Biochemist: The target is a DUF4167 domain-containing protein from Archangiaceae, possibly just one domain of it: MTSAPQDTPQQPLTDEQKAEQYAQKIREHLEAARQLAADAGQLALHHGHAEATRRYVQLGKQLEFSEKIRGHAETADMRSYRHTEG

The starting design is a 79-residue minibinder: QSSPPLRWKVGSEEEPRAGAAQVLSIAKGKNPDQRSAAIRFVEWFGDRATSILRKKGEKKLARQFQAIVRKLLRKIRAL

Computed backbone of the complex, before any changes:
């Protein structure tokens, strides 16, 4: 249970602040998914489920690529905000 | 049939050599296709773990882990 430490933050986040939070949350979710892929792959490996093992490796690699795209998108977005704010 | 959990996790303080021994033991009981999949997993997992450790500034641990992974891969390929 959180106490009402939020009684002060009545100010809505700026669009730049929202974008930064979305990018950060996506990064966190992608890392969680990558860890689950590693865990699921390890379990499949343990049981000799060769195809599942290979697919979780493939999934892990795709999630790594997705994180690169996320990072590039964030960088580009933040550069745009800086250019419009002067 | 209950199997012991794998102790090989990224960012874990668990002994990497113990985790590698578990993977090798598992691989020894597998057919060639299963061992091939294990090799692909170990290669990917090793690269991931090394990258995470370097990102945390744990360069010594990253090098140690990489060496353990390379030795494990040699042992699996020799089966």
């Amino acid at each position: 249970m959180t106490s009402a430490p939020q009684d002060t933050p009545q100010q809505p986040l700026t669009d730049e602040q929202k974008a930064e939070q979305y990018a950060q949350k996506i990064r966190e979710h992608l890392e969680a998914a990558r860890q689950l892929a590693a865990d699921a792959g390890q379990l499949a490996l343990h049981h000799g489920h060769a195809e599942a093992t290979r697919r979780y490796v493939q999934l892990g690699k795709q999630l790594e690529f997705s994180e690169k795209i996320r990072g590039h998108a964030e960088t580009a977005d933040m550069r745009s905000y800086r250019h419009t704010e002067g | 049939q209950s199997s012991p959990p794998l102790r090989w996790k990224v960012g874990s303080e668990e002994e990497p050599r113990a985790g590698a021994a578990q993977v090798l033991s598992i691989a020894k009981g597998k057919n060639p296709d299963q061992r091939s999949a294990a090799i692909r997993f170990v290669e990917w997992f090793g690269d991931r773990a090394t990258s995470i450790l370097r990102k945390k500034g744990e360069k010594k641990l990253a090098r140690q882990f990489q060496a353990i992974v390379r030795k494990l891969l040699r042992k699996i390929r020799a089966l």

How does it sit?

Structural biologist: Mainly through its second helix, where Ala37, Phe41 and Trp44 cover a largely nonpolar target surface including Ala38, Leu45, Ala50 and Val57. The binder's Asp33 forms a salt bridge with target Arg54, and its loops reach target Gln42, His46 and Gly48. All structures and outcomes here are computed predictions, with nothing measured in a lab.

Biochemist: What do Ser3Arg and Arg48Tyr do?

Structural biologist: Ser3, in a loop, rests against target His46. Arg48, on the second helix, hydrogen-bonds to target Gln35 but lies against the positively charged Arg34. Predicted binding is stronger, and this variant becomes the reference. Tyr48 packs against target Arg34 and Ala38, while Arg3 only grazes His46. Relief of charge repulsion is a plausible reason, though neither substitution is isolated.

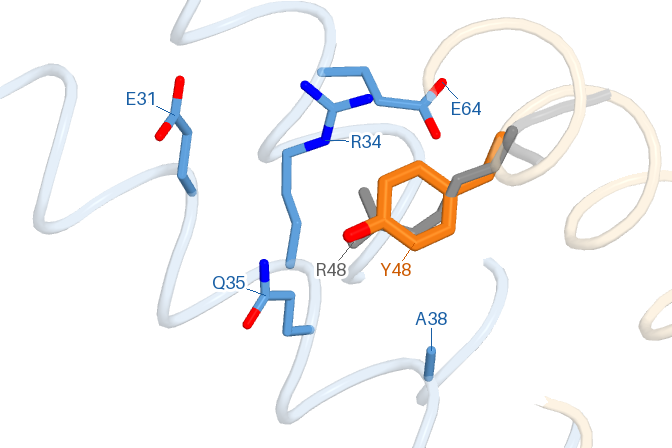
Arg48Tyr, with the old side chain gray, the new one orange, and target residues including Arg34, Gln35 and Ala38 blue. Here and below, any dashes link polar atoms that lie close in one sampled model; the discussion ignores those that don't recur across predictions.

Biochemist: And Ala37Gln with Trp44Arg?

Structural biologist: Ala37 nestles against target Ala50, Thr53 and Arg54. Trp44 covers target Ala38, Val57, Gly60 and Lys61 and hydrogen-bonds to Glu64. The pair is expected to reduce affinity greatly. No reliable pose emerges, but glutamine may be too large, and arginine lacks tryptophan's broad nonpolar face.

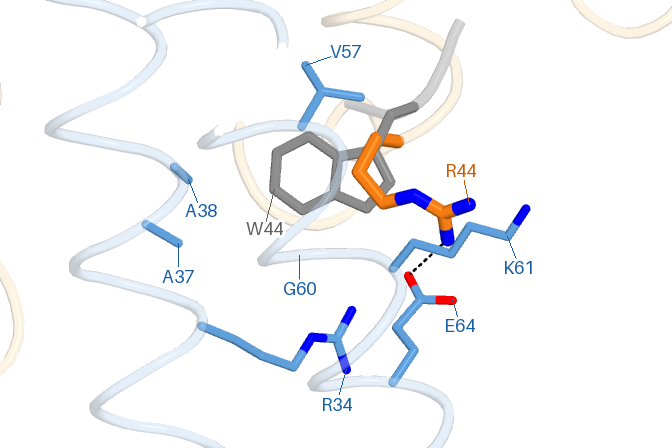
Trp44Arg among target Ala38, Val57, Lys61 and Glu64.

Biochemist: What about the binder's Ala38Leu and Phe41Asn?

Structural biologist: Its Ala38 just brushes target Leu45, whereas Phe41 sits among target Gly41, Gln42, Leu45, Thr53 and Val57. This variant is far less likely to bind, by the model, and its placement is uncertain. Losing the ring is the likelier cause.

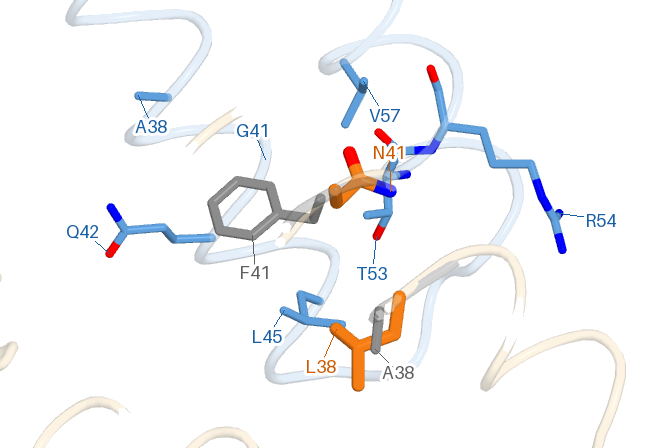
Phe41Asn and Ala38Leu overlaid on the reference pose, near target Gln42, Leu45 and Val57.

Biochemist: How do Arg7Pro and Ala37Leu fare?

Structural biologist: Arg7, in a loop, skims target Asp39 and Gln42, and Ala37 lies against target Ala50, Thr53 and Arg54. Predicted binding is much weaker, with no dependable pose. Both larger replacements for Ala37 accompany losses, suggesting limited room, although proline could also distort the loop.

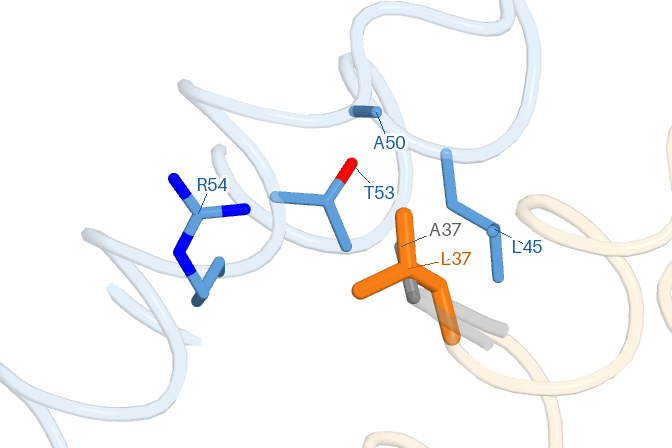
Ala37Leu beside target Leu45, Ala50, Thr53 and Arg54.

Biochemist: What happens with Ile26Met and Ser51Trp?

Structural biologist: Ile26, on the first helix, leans on target His46, while Ser51, on the second, has no consistent partner. The variant is expected to be a far weaker binder. It cannot be placed reliably, so the contacts leave the cause open.

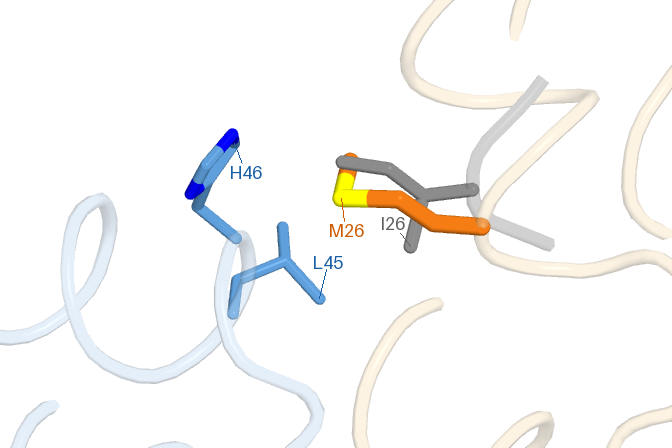
Ile26Met superimposed on the reference pose, beside target Leu45 and His46.

Biochemist: And Ile26Met with Tyr48Asn?

Structural biologist: Ile26 meets target His46, and Tyr48 covers target Arg34 and Ala38. Predicted binding is again much weaker, and the pose is unresolved. Flexible methionine may fit worse than branched isoleucine, but losing the tyrosine ring could also contribute.

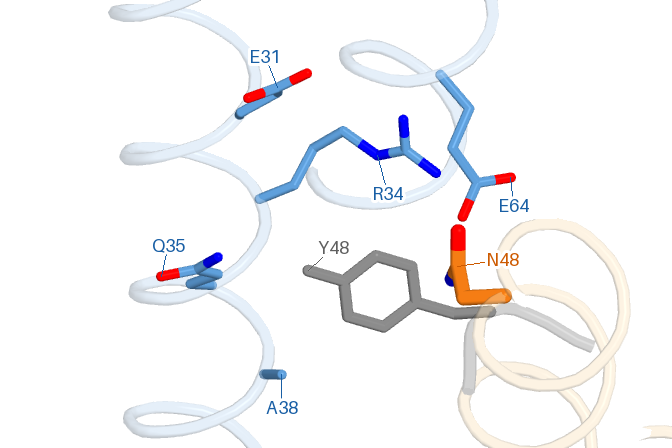
Tyr48Asn overlaid on the reference pose, near target Arg34, Gln35 and Ala38.

Biochemist: What does Phe41Gly do alone?

Structural biologist: Phe41 spans the target surface from Gly41 and Leu45 across to Thr53 and Val57. Removing its side chain is expected to reduce affinity sharply, and no trustworthy pose remains. This isolates the position: glycine probably leaves a hydrophobic gap and may loosen the helix.

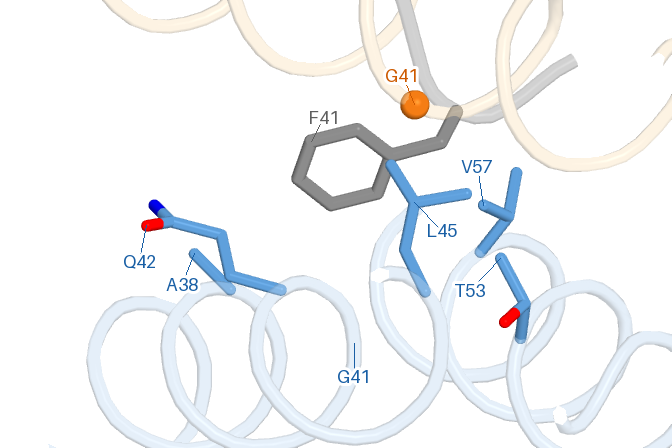
Phe41Gly superimposed on the reference pose, among target Gly41, Leu45, Thr53 and Val57.

Biochemist: And Leu6Arg?

Structural biologist: In the reference, this loop leucine lightly contacts target Gln42, Leu45 and His46. Predicted binding is about the same, so Leu6 stays. Arg6 merely grazes target Gln42, apparently exchanging one marginal contact for another.

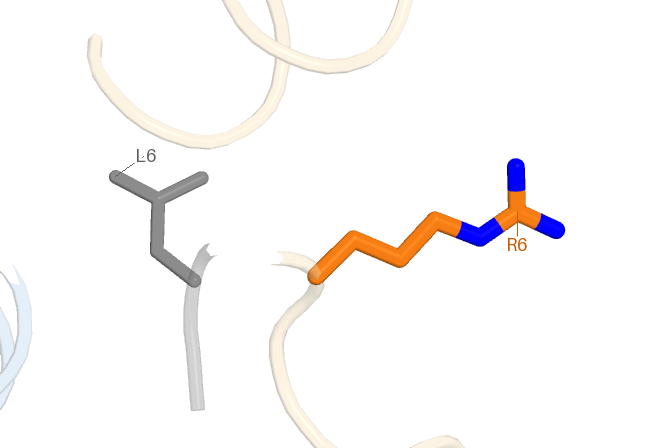
Leu6Arg, with the earlier binder overlaid on the new pose and no target residue near enough to draw.

Biochemist: What comes of Ile26Asn with Phe41Asn?

Structural biologist: Ile26 touches target His46, and Phe41 fills the patch around target Leu45 and Val57. By the model, the variant is much less likely to bind. It has no convincing pose, probably because small polar amides cannot replace that hydrophobic packing.

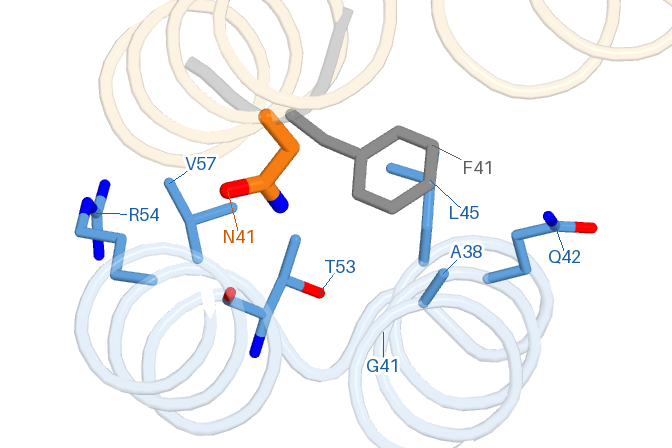
Phe41Asn overlaid on the reference pose, facing target Gly41, Leu45, Thr53 and Val57.

Biochemist: How about Gln1Asn and Pro4Glu?

Structural biologist: Both lie in the binder's opening loop, where Gln1 has no lasting contact and Pro4 brushes target His46. Expected affinity is essentially unchanged, and neither is kept. Glu4 gains a backbone hydrogen bond to target His46, while binder Arg40 loses its packing against target Arg54, so the effects may cancel.

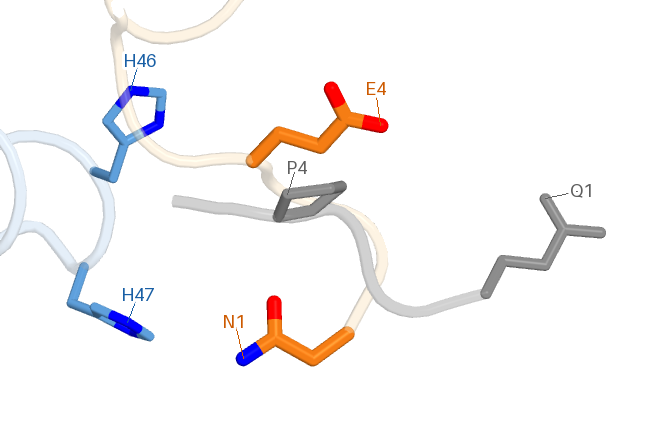
Pro4Glu and Gln1Asn, shown with target His46 and His47.

Biochemist: What does Ala49Lys do?

Structural biologist: Ala49, on the second helix, makes no regular contact with the target. The substitution is expected to enhance affinity and joins the reference. Lys49 hydrogen-bonds to target Gln35, suggesting that its length reaches a polar partner alanine cannot. Elsewhere, binder Ala38 settles against target Leu45, and binder Arg40 parts from the like-charged target Arg54, which may also help.

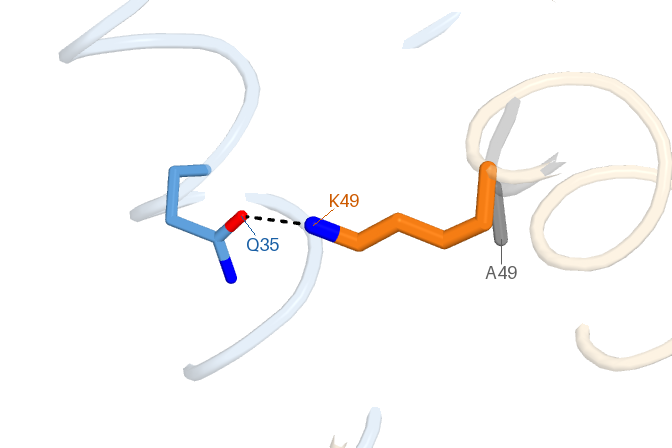
Ala49Lys beside target Gln35.

Biochemist: And Pro4Glu with Tyr48Arg?

Structural biologist: Pro4 now has no stable contact. Tyr48 packs against target Arg34 and hydrogen-bonds to Glu31 and the backbone of Gln35. This variant is expected to be a much weaker binder. Glu4 skims target His46, Arg48 puts positive charge back beside target Arg34, and binder Lys49 loses its hydrogen bond. Since Pro4Glu is tolerated in an earlier variant, the arginine is the likelier cause.

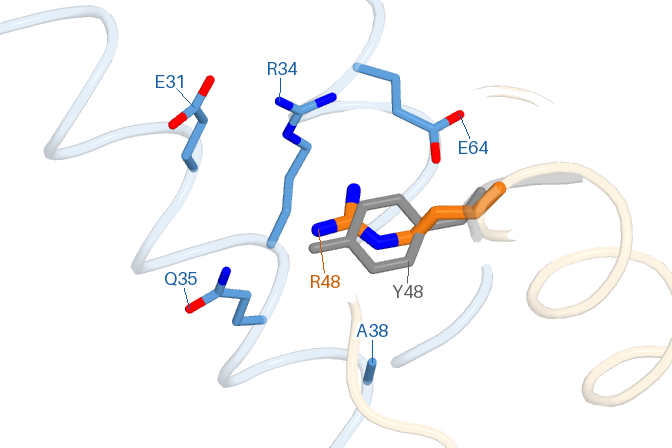
Tyr48Arg near target Glu31, Arg34 and Gln35.

Biochemist: What about Pro4Asn and Ile26Phe?

Structural biologist: Pro4 lacks a steady partner, and Ile26 rests on target His46. Predicted binding is weaker. Asn4 finds no partner either, and Phe26 still meets that histidine, so the contacts do not explain the loss.

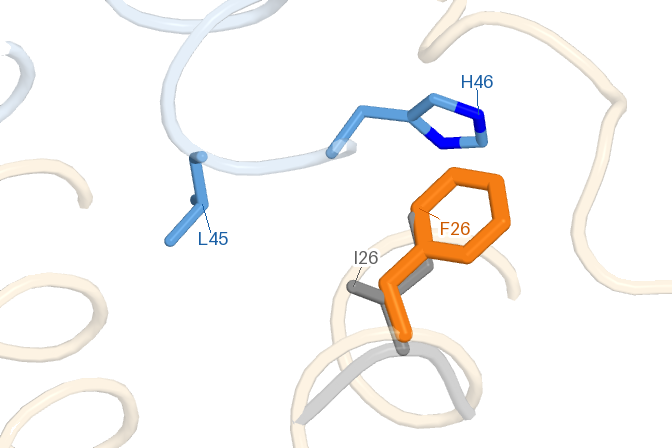
Ile26Phe beside target Leu45 and His46.

Biochemist: How do Arg3Glu and Ile52Val fare?

Structural biologist: Arg3 grazes target His46, and Ile52, on the second helix, grazes target Glu31. The variant is more likely to bind, by the model, and becomes the reference. Both new residues keep those faint contacts, while binder Pro5 now packs against target His46. The loop may settle differently, but neither substitution can take the credit alone.

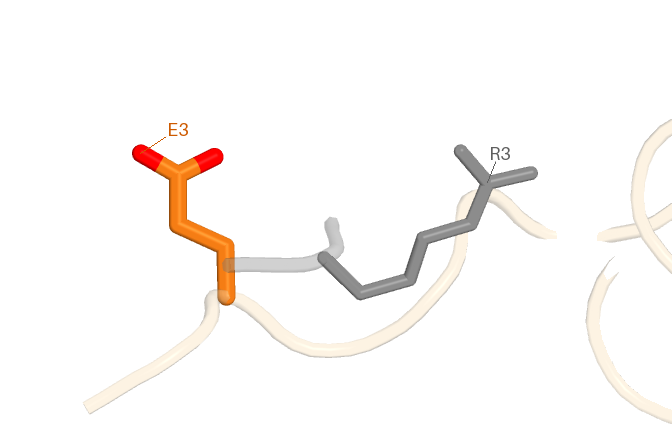
Arg3Glu, with the earlier binder superimposed on the new pose and no target residue within drawing range.

Biochemist: And Lys30Phe with Arg40Gln?

Structural biologist: Lys30, in a loop, hydrogen-bonds to the backbone of target His46 and lies against Gly48. Arg40, on the second helix, just reaches target Val57. Predicted binding is stronger, and both enter the reference. Phe30 covers target Leu45 and Gly48, Gln40 packs against target Arg54, and binder Leu6 shifts its backbone hydrogen bond from target Gln42 to His46. Added nonpolar contact and a neutral neighbour for Arg54 could both contribute.

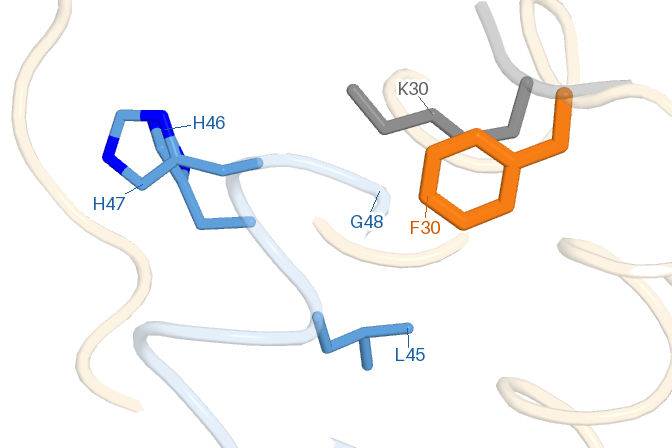
Lys30Phe near target Leu45, His46, His47 and Gly48.

Biochemist: What happens with Glu3Phe and Phe41Lys?

Structural biologist: Glu3 brushes target His46, and Phe41 occupies the patch around target Leu45 and Val57. The pair is expected to reduce affinity greatly. Phe3 meets target Leu43, while Lys41 keeps the ring's neighbours and adds a hydrogen bond to target Gln42. Binder Leu6 loses its bond to target His46. Burying a charge on this nonpolar surface probably costs more than the new contacts return, though the lysine is not isolated.

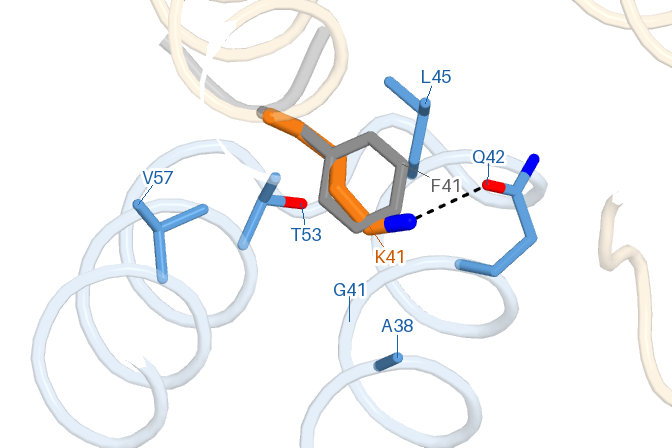
Phe41Lys among target Gly41, Gln42, Leu45, Thr53 and Val57.

Biochemist: Which design is best overall?

Structural biologist: The one carrying Ser3Glu, Lys30Phe, Arg40Gln, Arg48Tyr, Ala49Lys and Ile52Val, which is expected to be a far stronger binder than the start and has a confidently predicted interface: QSEPPLRWKVGSEEEPRAGAAQVLSIAKGFNPDQRSAAIQFVEWFGDYKTSVLRKKGEKKLARQFQAIVRKLLRKIRAL

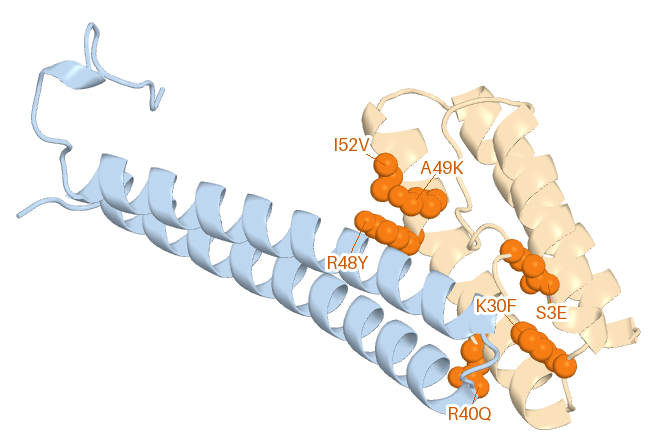
The whole final complex, with the target pale blue, the binder pale orange, and side chains that differ from the start as orange spheres.

Biochemist: So what does this target want from a binder?

Structural biologist: The predictions favor a helix presenting small Ala37 and aromatic Phe41 and Trp44 to the target's nonpolar surface, with the clearest evidence for Phe41. At one end, they favor tyrosine at binder position 48 against target Arg34, and lysine at 49 reaching target Gln35. At the other, they favor keeping Ile26 against target His46 and, as a pair, Phe30 over target Leu45 and neutral Gln40 beside target Arg54. The binder's Asp33 keeps its salt bridge there but is never varied, and the opening loop tolerates several substitutions.

They argue against glycine, polar or charged residues at binder position 41 and, from paired substitutions only, against bulk at 37, replacing Ile26, arginine at 44, and arginine or asparagine at 48.